The target was a bacterial protein containing a DUF4242 domain, with the sequence MPRYLIERDLPGAANLTTEDLAKIARTSNDAVASLGVPYTWVTSYVAGDKIYCVHEAQDAETIREHARRGGFPCTLVAEVTNEFGPQTADLMPAR

Its binding site combined loops with neighbouring strands and helices, and the binder was an antibody Fv that started as VH: EVQLVQSGAEVKKPGESLKISCKGSGYVSVFDLIGWVRQMPGKGLEWMGIINLHLGAPRYSPSFQGQVTISADKSITTAYLQWSSLKASDTAMYYCARVDIKYGFWALALWGQGTLVTVSS VL: DIVMTQTPLSSPVTLGQPASISCRSSQSLQRPNGVNHLSWLQQRPGQPPRLLIYEASNRFSGVPDRFSGSGAGTDFTLKISRVEAEDVGVYYCMQTYNYLITFGGGTKVEIK

Structure prediction before any mutation:
């Protein structure tokens, strides 16, 4: 299944408490269950006034439908085409 | 229906302070955002700023930064717009609007009835 | 700030005739996923604004199908296929690309 990066604008997101996050997570899990199609919430990060989510779904419209059902901001939905990190350097050793 | 109910019309003199309110109904979630819009007599709409009802953290349009204070009291589902010292140029209709994220990014689906503020010598 | 330029300023129309309103933004309102973050508002005389169109072309709940939105990127259009008496008012485009929202200057639609 394609992987998507989702950006969500939320003024005050840096002030989210663990209790707030638990409520958001329950809402997200309920929204996922309601879709009736394959869908995986991989992880989310809160940074500044933004939430960045990584989900897997068949298409971007499914991502947007999850957001509608959960009542989540959905500023950007982008398909993840590559992932890389420090170990990626080892694939092409310098000479 | 769900409504935003704003405080009543105000007649003030220059230099006076003022705090107007926008009360929503029902449950306050971490996603409940209220924006403030100014409409000067015979003019268009101007975005003033936004606040999260639950989390606070007002964010202002550059034209209004330092000119007004936006605040919220989540316990009574109320947002506020406040001036420390009114000017005649503050005479306008002020609307609050709730951001409804079901309709995409920052759609303003629910509006208050407006509060007319008149500032005259 | 994203500047929104709206034309015409005034659109007098005969009942039953079409009206067309243009909105242009100073930068693209289209995100990489293809979504255009532009909305249209209607403000009838003496009333608060109400949402007509979101994401450039989607009608809000309860909005008659004589209202349609189109466009992409920086150029957008609101059309009223057959103007009715209740359509008198001022129409605003609004960019919702971010929470630093900006409005067009408004277009007054009136019956000739």
């Amino acid at each position: 299944m394609p992987r998507y990066l989702i950006e969500r604008d939320l003024p005050g997101a840096a002030n989210l408490t663990t209790e707030d996050l638990a409520k958001i997570a329950r809402t997200s899990n309920d929204a996922v269950a309601s879709l009736g199609v394959p869908y995986t919430w991989v992880t989310s990060y809160v940074a500044g006034d933004k939430i960045y989510c990584v989900h897997e779904a068949q298409d971007a419209e499914t991502i947007r439908e999850h957001a509608r059902r959960g009542g989540f901001p959905c500023t950007l939905v982008a398909e993840v085409t590559n992932e890389f990190g420090p170990q990626t350097a080892d694939l092409m050793p310098a000479r | 229906e769900v409504q935003l109910v704003q405080s009543g019309a105000e007649v003030k003199k220059p230099g006076e302070s003022l705090k107007i309110s926008c009360k929503g109904s029902g449950y306050v979630s971490v996603f409940d955002l209220i924006g403030w819009v100014r409409q000067m007599p015979g003019k268009g709409l101007e975005w003033m700023g936004i606040i999260n009802l639950h989390l606070g953290a007002p964010r202002y349009s550059p034209s209004f930064q330092g000119q007004v204070t936006i605040s919220a009291d989540k316990s009574i589902t109320t947002a506020y717009l406040q001036w420390s010292s009114l000017k005649a140029s503050d005479t306008a209709m002020y609307y609050c609007a709730r951001v409804d994220i079901k309709y995409g990014f920052w759609a303003l689906a629910l509006w208050g009835q407006g509060t007319l503020v008149t500032v005259s010598s | 700030d994203i500047v929104m330029t709206q034309t015409p300023l005034s659109s007098p129309v005969t009942l039953g005739q079409p009206a067309s309103i243009s909105c242009r933004s100073s930068q693209s309102l289209q995100r990489p996923n293809g979504v255009n973050h532009l909305s249209w508002l209607q403000q009838r005389p003496g009333q608060p604004p109400r949402l007509l169109i979101y994401e450039a072309s989607n009608r809000f709940s309860g909005v008659p199908d004589r209202f349609s939105g189109s466009g992409a990127g920086t150029d957008f259009t609101l059309k009223i296929s057959r103007v009715e008496a209740e359509d008198v008012g001022v129409y605003y485009c609004m960019q919702t690309y971010n929470y630093l929202i900006t409005f067009g200057g408004g277009t007054k639609v009136e019956i000739k």

Residues were numbered sequentially along each chain, not by an antibody scheme. All structures and outcomes described here were computed, and none was measured in the laboratory.

In the starting complex, heavy-chain Val30 and Phe31 covered a largely hydrophobic target patch that included Leu10, Leu16, Ile24, Phe72 and Pro73. Heavy-chain Leu33, Asn52 and Trp106 and light-chain Tyr99 surrounded target Pro11. Each design was made from the running best, initially this starting Fv.

The first design combined light-chain p.Asn33Asp and p.His37Phe in CDR-L1, and the modelled complex suggested tighter binding. Whereas Asn33 had only grazed target Arg64, Asp33 formed a salt bridge with it. Position 37 stayed marginal, and heavy-chain Ile101 lost its contact with target Phe72. The new charge pair was the likelier cause, although neither mutation was tried alone. Both were carried forward.

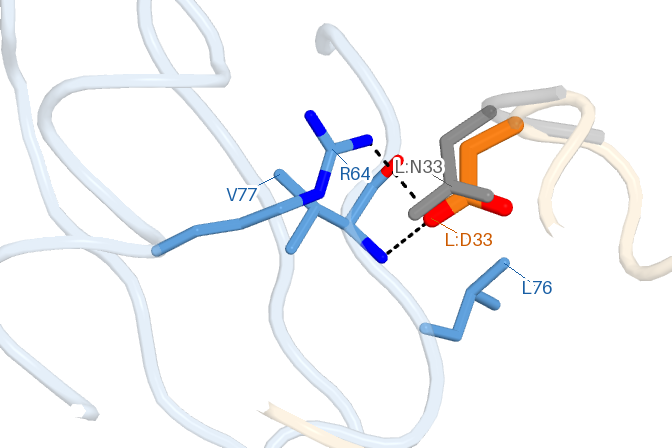
Light-chain p.Asn33Asp is shown with the old side chain in gray, the new in orange, and target Arg64, Leu76 and Val77 in blue. Only one of the repeated predictions is pictured each time, with dashes for its possible hydrogen bonds; only those that persist from model to model count as bonds in the text.

In the variant with heavy-chain p.Leu55Gly and light-chain p.Tyr99Val, the predicted hold on the target was far weaker. Leu55 in CDR-H2 had rested against target Gly12, Asn15 and Leu16, and Tyr99 in CDR-L3 against Pro11. The variant could not be placed reliably, so lost packing around this loop remained an inference.

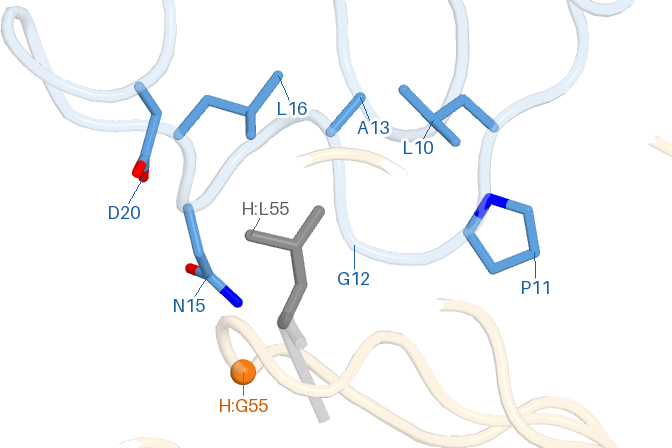
Heavy-chain p.Leu55Gly is shown with target Gly12, Asn15 and Leu16.

Applied to the running best, heavy-chain p.Ala57Met and p.Tyr103Phe were predicted to disfavour binding. Met57 in CDR-H2 lay against target Gly12 and Asn15, which alanine had scarcely reached, while Phe103 in CDR-H3 kept the contact with target Arg68. These contacts did not explain the decline.

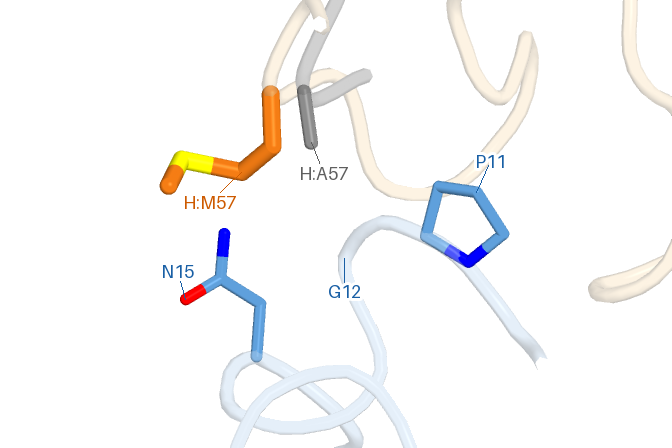
Heavy-chain p.Ala57Met is shown with target Pro11, Gly12 and Asn15.

The binder with heavy-chain p.Tyr27Asp and p.Val30Glu, both in CDR-H1, was expected to bind far less avidly than the running best. Tyr27 had made no consistent contact, but Val30 had nestled against target Leu16, Asp20 and Ile24. No dependable binding geometry emerged. A carboxylate would plausibly be unwelcome among hydrophobic residues and beside an aspartate, though the mutation at position 27 may have contributed.

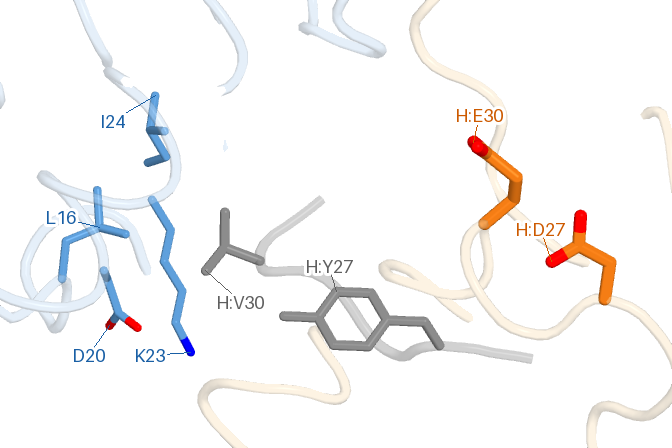
Heavy-chain p.Val30Glu and p.Tyr27Asp are laid onto the earlier design's pose, with target Leu16, Asp20, Lys23 and Ile24.

With heavy-chain p.Ile101Leu in CDR-H3, the computed affinity stayed about where it was. Both isomers contacted target Pro73, so moving the aliphatic branch apparently offered nothing new, and isoleucine was retained.

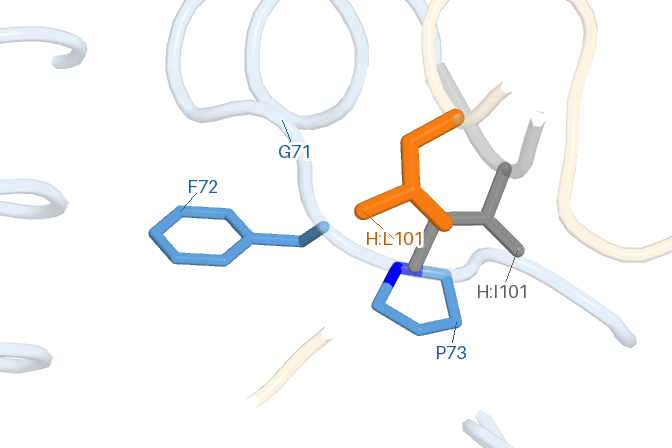
Heavy-chain p.Ile101Leu is shown with target Gly71, Phe72 and Pro73.

The complex carrying heavy-chain p.Leu55Ile and p.Tyr103Asn was modelled as about as tight as the running best. Ile55 still covered target Gly12 and Leu16 but lost the contacts with Asn15. Asn103 gave up target Arg68, and heavy-chain Asn52 lost its hydrogen bond to the target Pro11 backbone, while light-chain Asp33 gained contact with target Leu76. An aromatic ring at position 103 thus seemed dispensable, but neither mutation was kept.

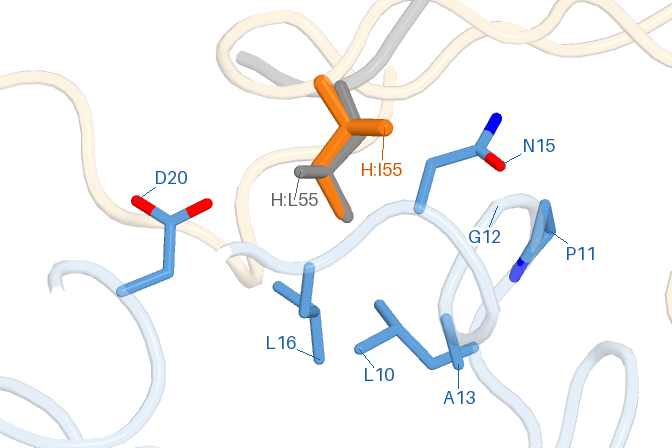
Heavy-chain p.Leu55Ile is shown with target Gly12, Asn15 and Leu16.

Modelling suggested that heavy-chain p.Ile101His tightened binding. Where isoleucine had engaged only target Pro73, histidine spanned Gly71, Phe72 and Pro73, so a flat ring probably fitted this loop better than either branched side chain. Elsewhere, heavy-chain Arg59 gained a salt bridge to target Asp9 and contact with Pro11, while heavy-chain Leu55 lost its backbone hydrogen bond to target Asn15. This design became the running best.

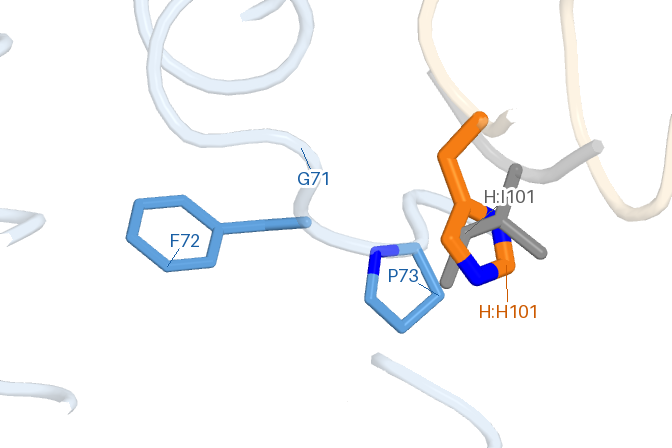
Heavy-chain p.Ile101His is shown with target Gly71, Phe72 and Pro73.

In the design with heavy-chain p.Leu55Val and p.Arg59Thr and light-chain p.Arg31Ser, the predicted hold was essentially unchanged. Val55 met target Asn15 instead of Gly12 and Leu16, Thr59 in CDR-H2 forfeited the salt bridges to target Asp9 and Asp49, and position 31 in CDR-L1 remained peripheral. New contacts from light-chain Pro32 and Asp33 to target Ala78 and Ala60 may have compensated, or the bridges may have contributed little. The mutations were not retained.

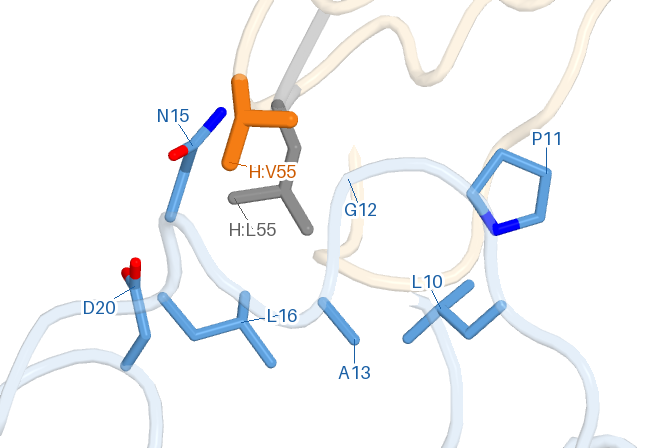
Heavy-chain p.Leu55Val is shown with target Gly12, Asn15 and Leu16.

Introduced into the running best, heavy-chain p.Lys102Tyr disfavoured binding in the prediction. This CDR-H3 tyrosine leaned on target Arg68, which lysine had only brushed, and light-chain Arg31 gained a salt bridge to target Glu7. However, heavy-chain His101 lost target Gly71 and heavy-chain Arg59 lost target Asp9, suggesting that the ring was accommodated at a cost elsewhere.

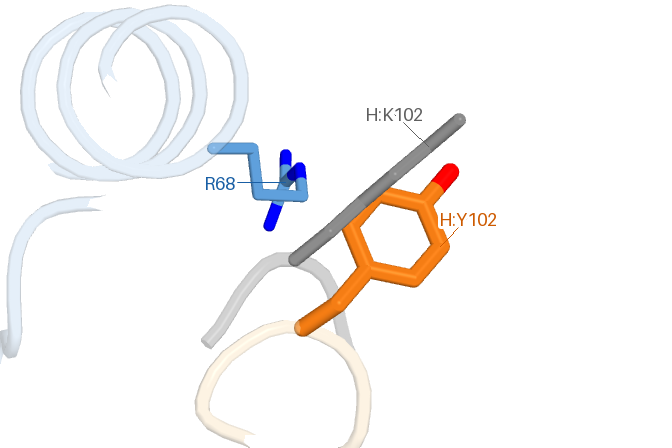
Heavy-chain p.Lys102Tyr is shown with target Arg68.

The binder with heavy-chain p.Leu33Val and p.Arg59Tyr and light-chain p.Val35Trp was expected to bind less avidly than the running best. Val33 in CDR-H1 and Trp35 in CDR-L1 preserved the contacts with target Pro11 and Arg64, respectively, whereas Tyr59 lost both salt bridges and the Pro11 contact. Since losing those bridges had been tolerated in the threonine design, the size changes at positions 33 and 35 could also have been responsible.

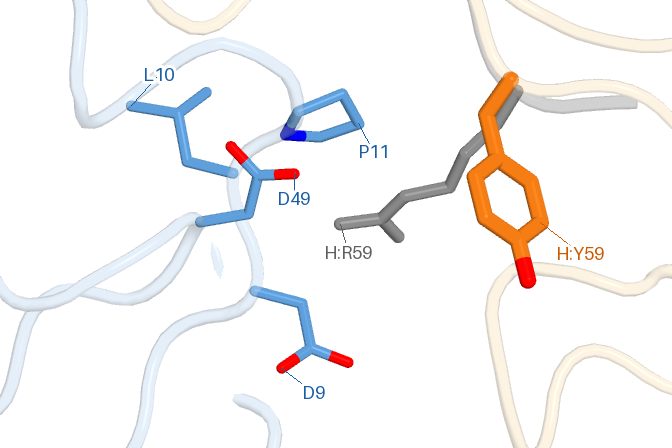
Heavy-chain p.Arg59Tyr is shown with target Asp9, Pro11 and Asp49.

With heavy-chain p.Phe105Pro, the computed affinity rose sharply. Phenylalanine had contacted target Asp9, Pro73 and Thr75, and proline kept only Thr75, but heavy-chain Trp106 now settled against target Asp9 and heavy-chain Asn52 against target Pro11. Proline restricts the backbone, and it may have held CDR-H3 in a favourable shape while making room for its neighbour. The mutation was carried forward.

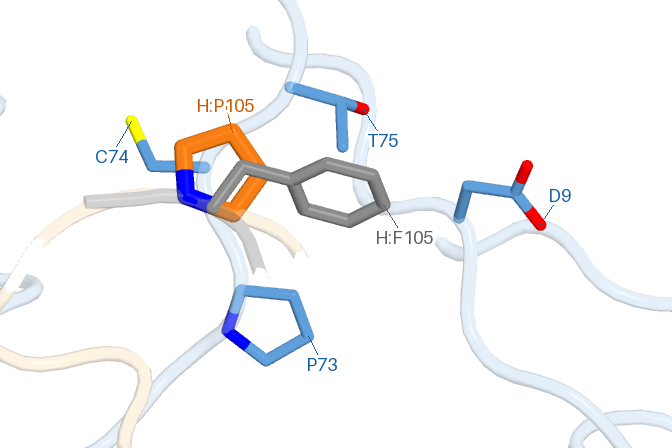
Heavy-chain p.Phe105Pro is shown with target Asp9, Pro73 and Thr75.

The complex with heavy-chain p.His54Tyr and p.Lys102Arg and light-chain p.Arg31Ala was predicted to be tighter than the running best. His54 in CDR-H2 had by then only skimmed target Asp20, whereas the longer tyrosine lay against it and formed a hydrogen bond. Arg102 maintained the contact with target Arg68, and Ala31 gave up a hydrogen bond to the target Thr75 backbone. Tyr54 offered the most visible explanation, but its effect was not isolated. All three were kept.

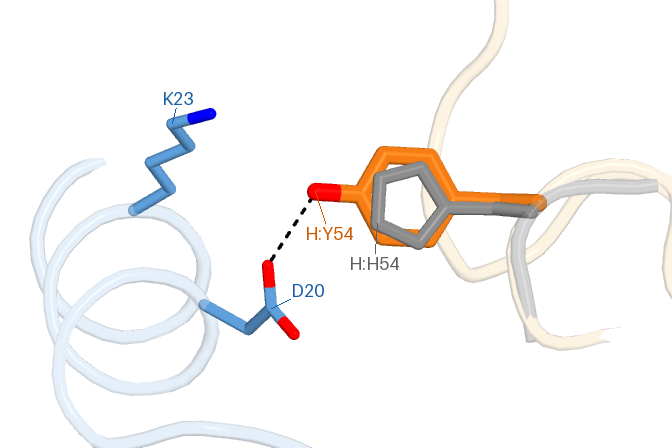
Heavy-chain p.His54Tyr is shown with target Asp20 and Lys23.

The modelled complex suggested that heavy-chain p.Leu33Tyr loosened binding. Tyrosine kept leucine's contact with target Pro11, reached Leu10 and hydrogen-bonded to the Pro11 backbone. Yet heavy-chain Asn52 lost both its interactions with that proline, and heavy-chain Arg59 its bridge to target Asp9. The larger side chain appeared to displace existing partners.

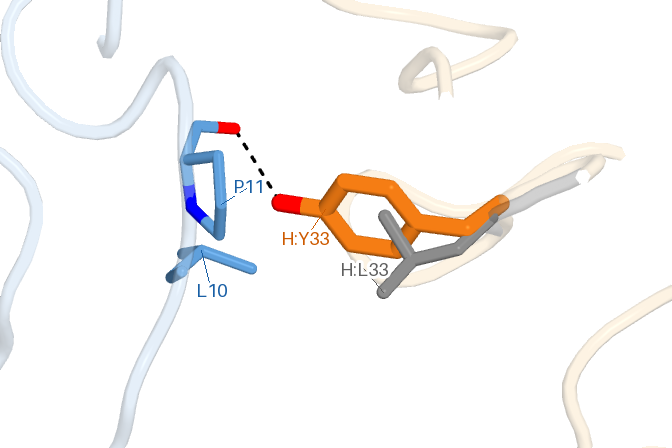
Heavy-chain p.Leu33Tyr is shown with target Leu10 and Pro11.

In the light-chain p.Tyr97Thr variant, the predicted hold was much the same. This CDR-L3 tyrosine had no lasting target contact and threonine only grazed target Thr75, consistent with a peripheral position. Heavy-chain Pro105 lost its contact with that target residue at no evident cost. The running best was retained.

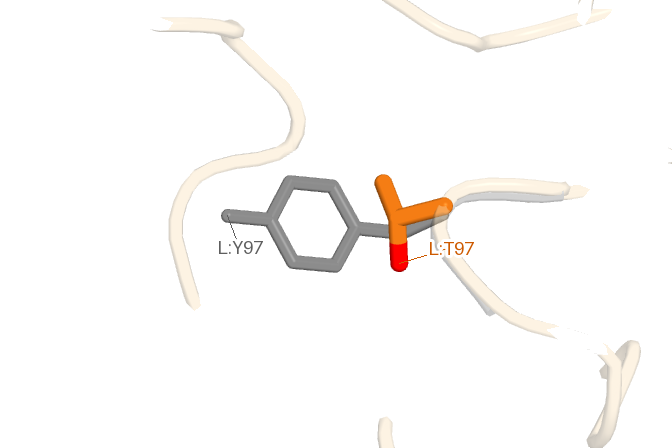
Light-chain p.Tyr97Thr is shown, with no target residue close enough to be drawn.

Applied to the running best, heavy-chain p.Leu55Arg was computed to disfavour binding. Arginine exchanged the contacts with target Gly12 and Leu16 for one with Asn15 and a salt bridge to Asp20. The valine design had lost the same packing without penalty, so the length or charge of arginine was the likelier problem.

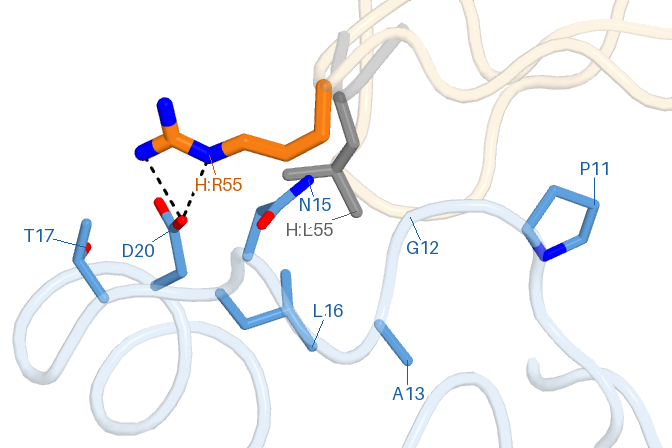
Heavy-chain p.Leu55Arg is shown with target Gly12, Asn15, Leu16 and Asp20.

The best design overall, predicted to bind far better than the start through a confidently modelled interface, carried heavy-chain p.His54Tyr, p.Ile101His, p.Lys102Arg and p.Phe105Pro and light-chain p.Arg31Ala, p.Asn33Asp and p.His37Phe. Its sequence was VH: EVQLVQSGAEVKKPGESLKISCKGSGYVSVFDLIGWVRQMPGKGLEWMGIINLYLGAPRYSPSFQGQVTISADKSITTAYLQWSSLKASDTAMYYCARVDHRYGPWALALWGQGTLVTVSS VL: DIVMTQTPLSSPVTLGQPASISCRSSQSLQAPDGVNFLSWLQQRPGQPPRLLIYEASNRFSGVPDRFSGSGAGTDFTLKISRVEAEDVGVYYCMQTYNYLITFGGGTKVEIK

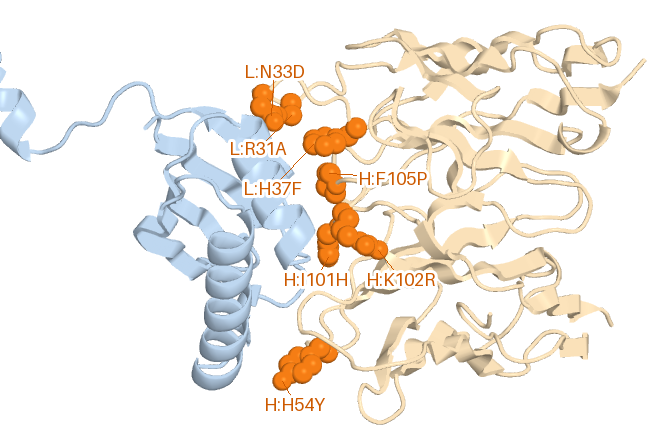
The final complex is shown with the target in pale blue, the binder in pale orange and the side chains that differ from the start as orange spheres.

Taken together, the predictions favoured hydrophobic heavy-chain residues 30 and 31 over the target patch around Ile24, with heavy-chain Leu33, Asn52, Arg59 and Trp106 enclosing target Pro11 and a branched aliphatic residue at heavy-chain position 55. The clearest preferences were for heavy-chain His101 against the target Gly71–Pro73 loop and for heavy-chain Pro105. Heavy-chain Tyr54 facing target Asp20 and light-chain Asp33 facing target Arg64 were supported only in combination with other mutations. The predictions argued against tyrosine at heavy-chain positions 33 and 102 and arginine at 55, and most strongly against acidic residues at heavy-chain positions 27 and 30 together, or trimming heavy-chain Leu55 and light-chain Tyr99 at once.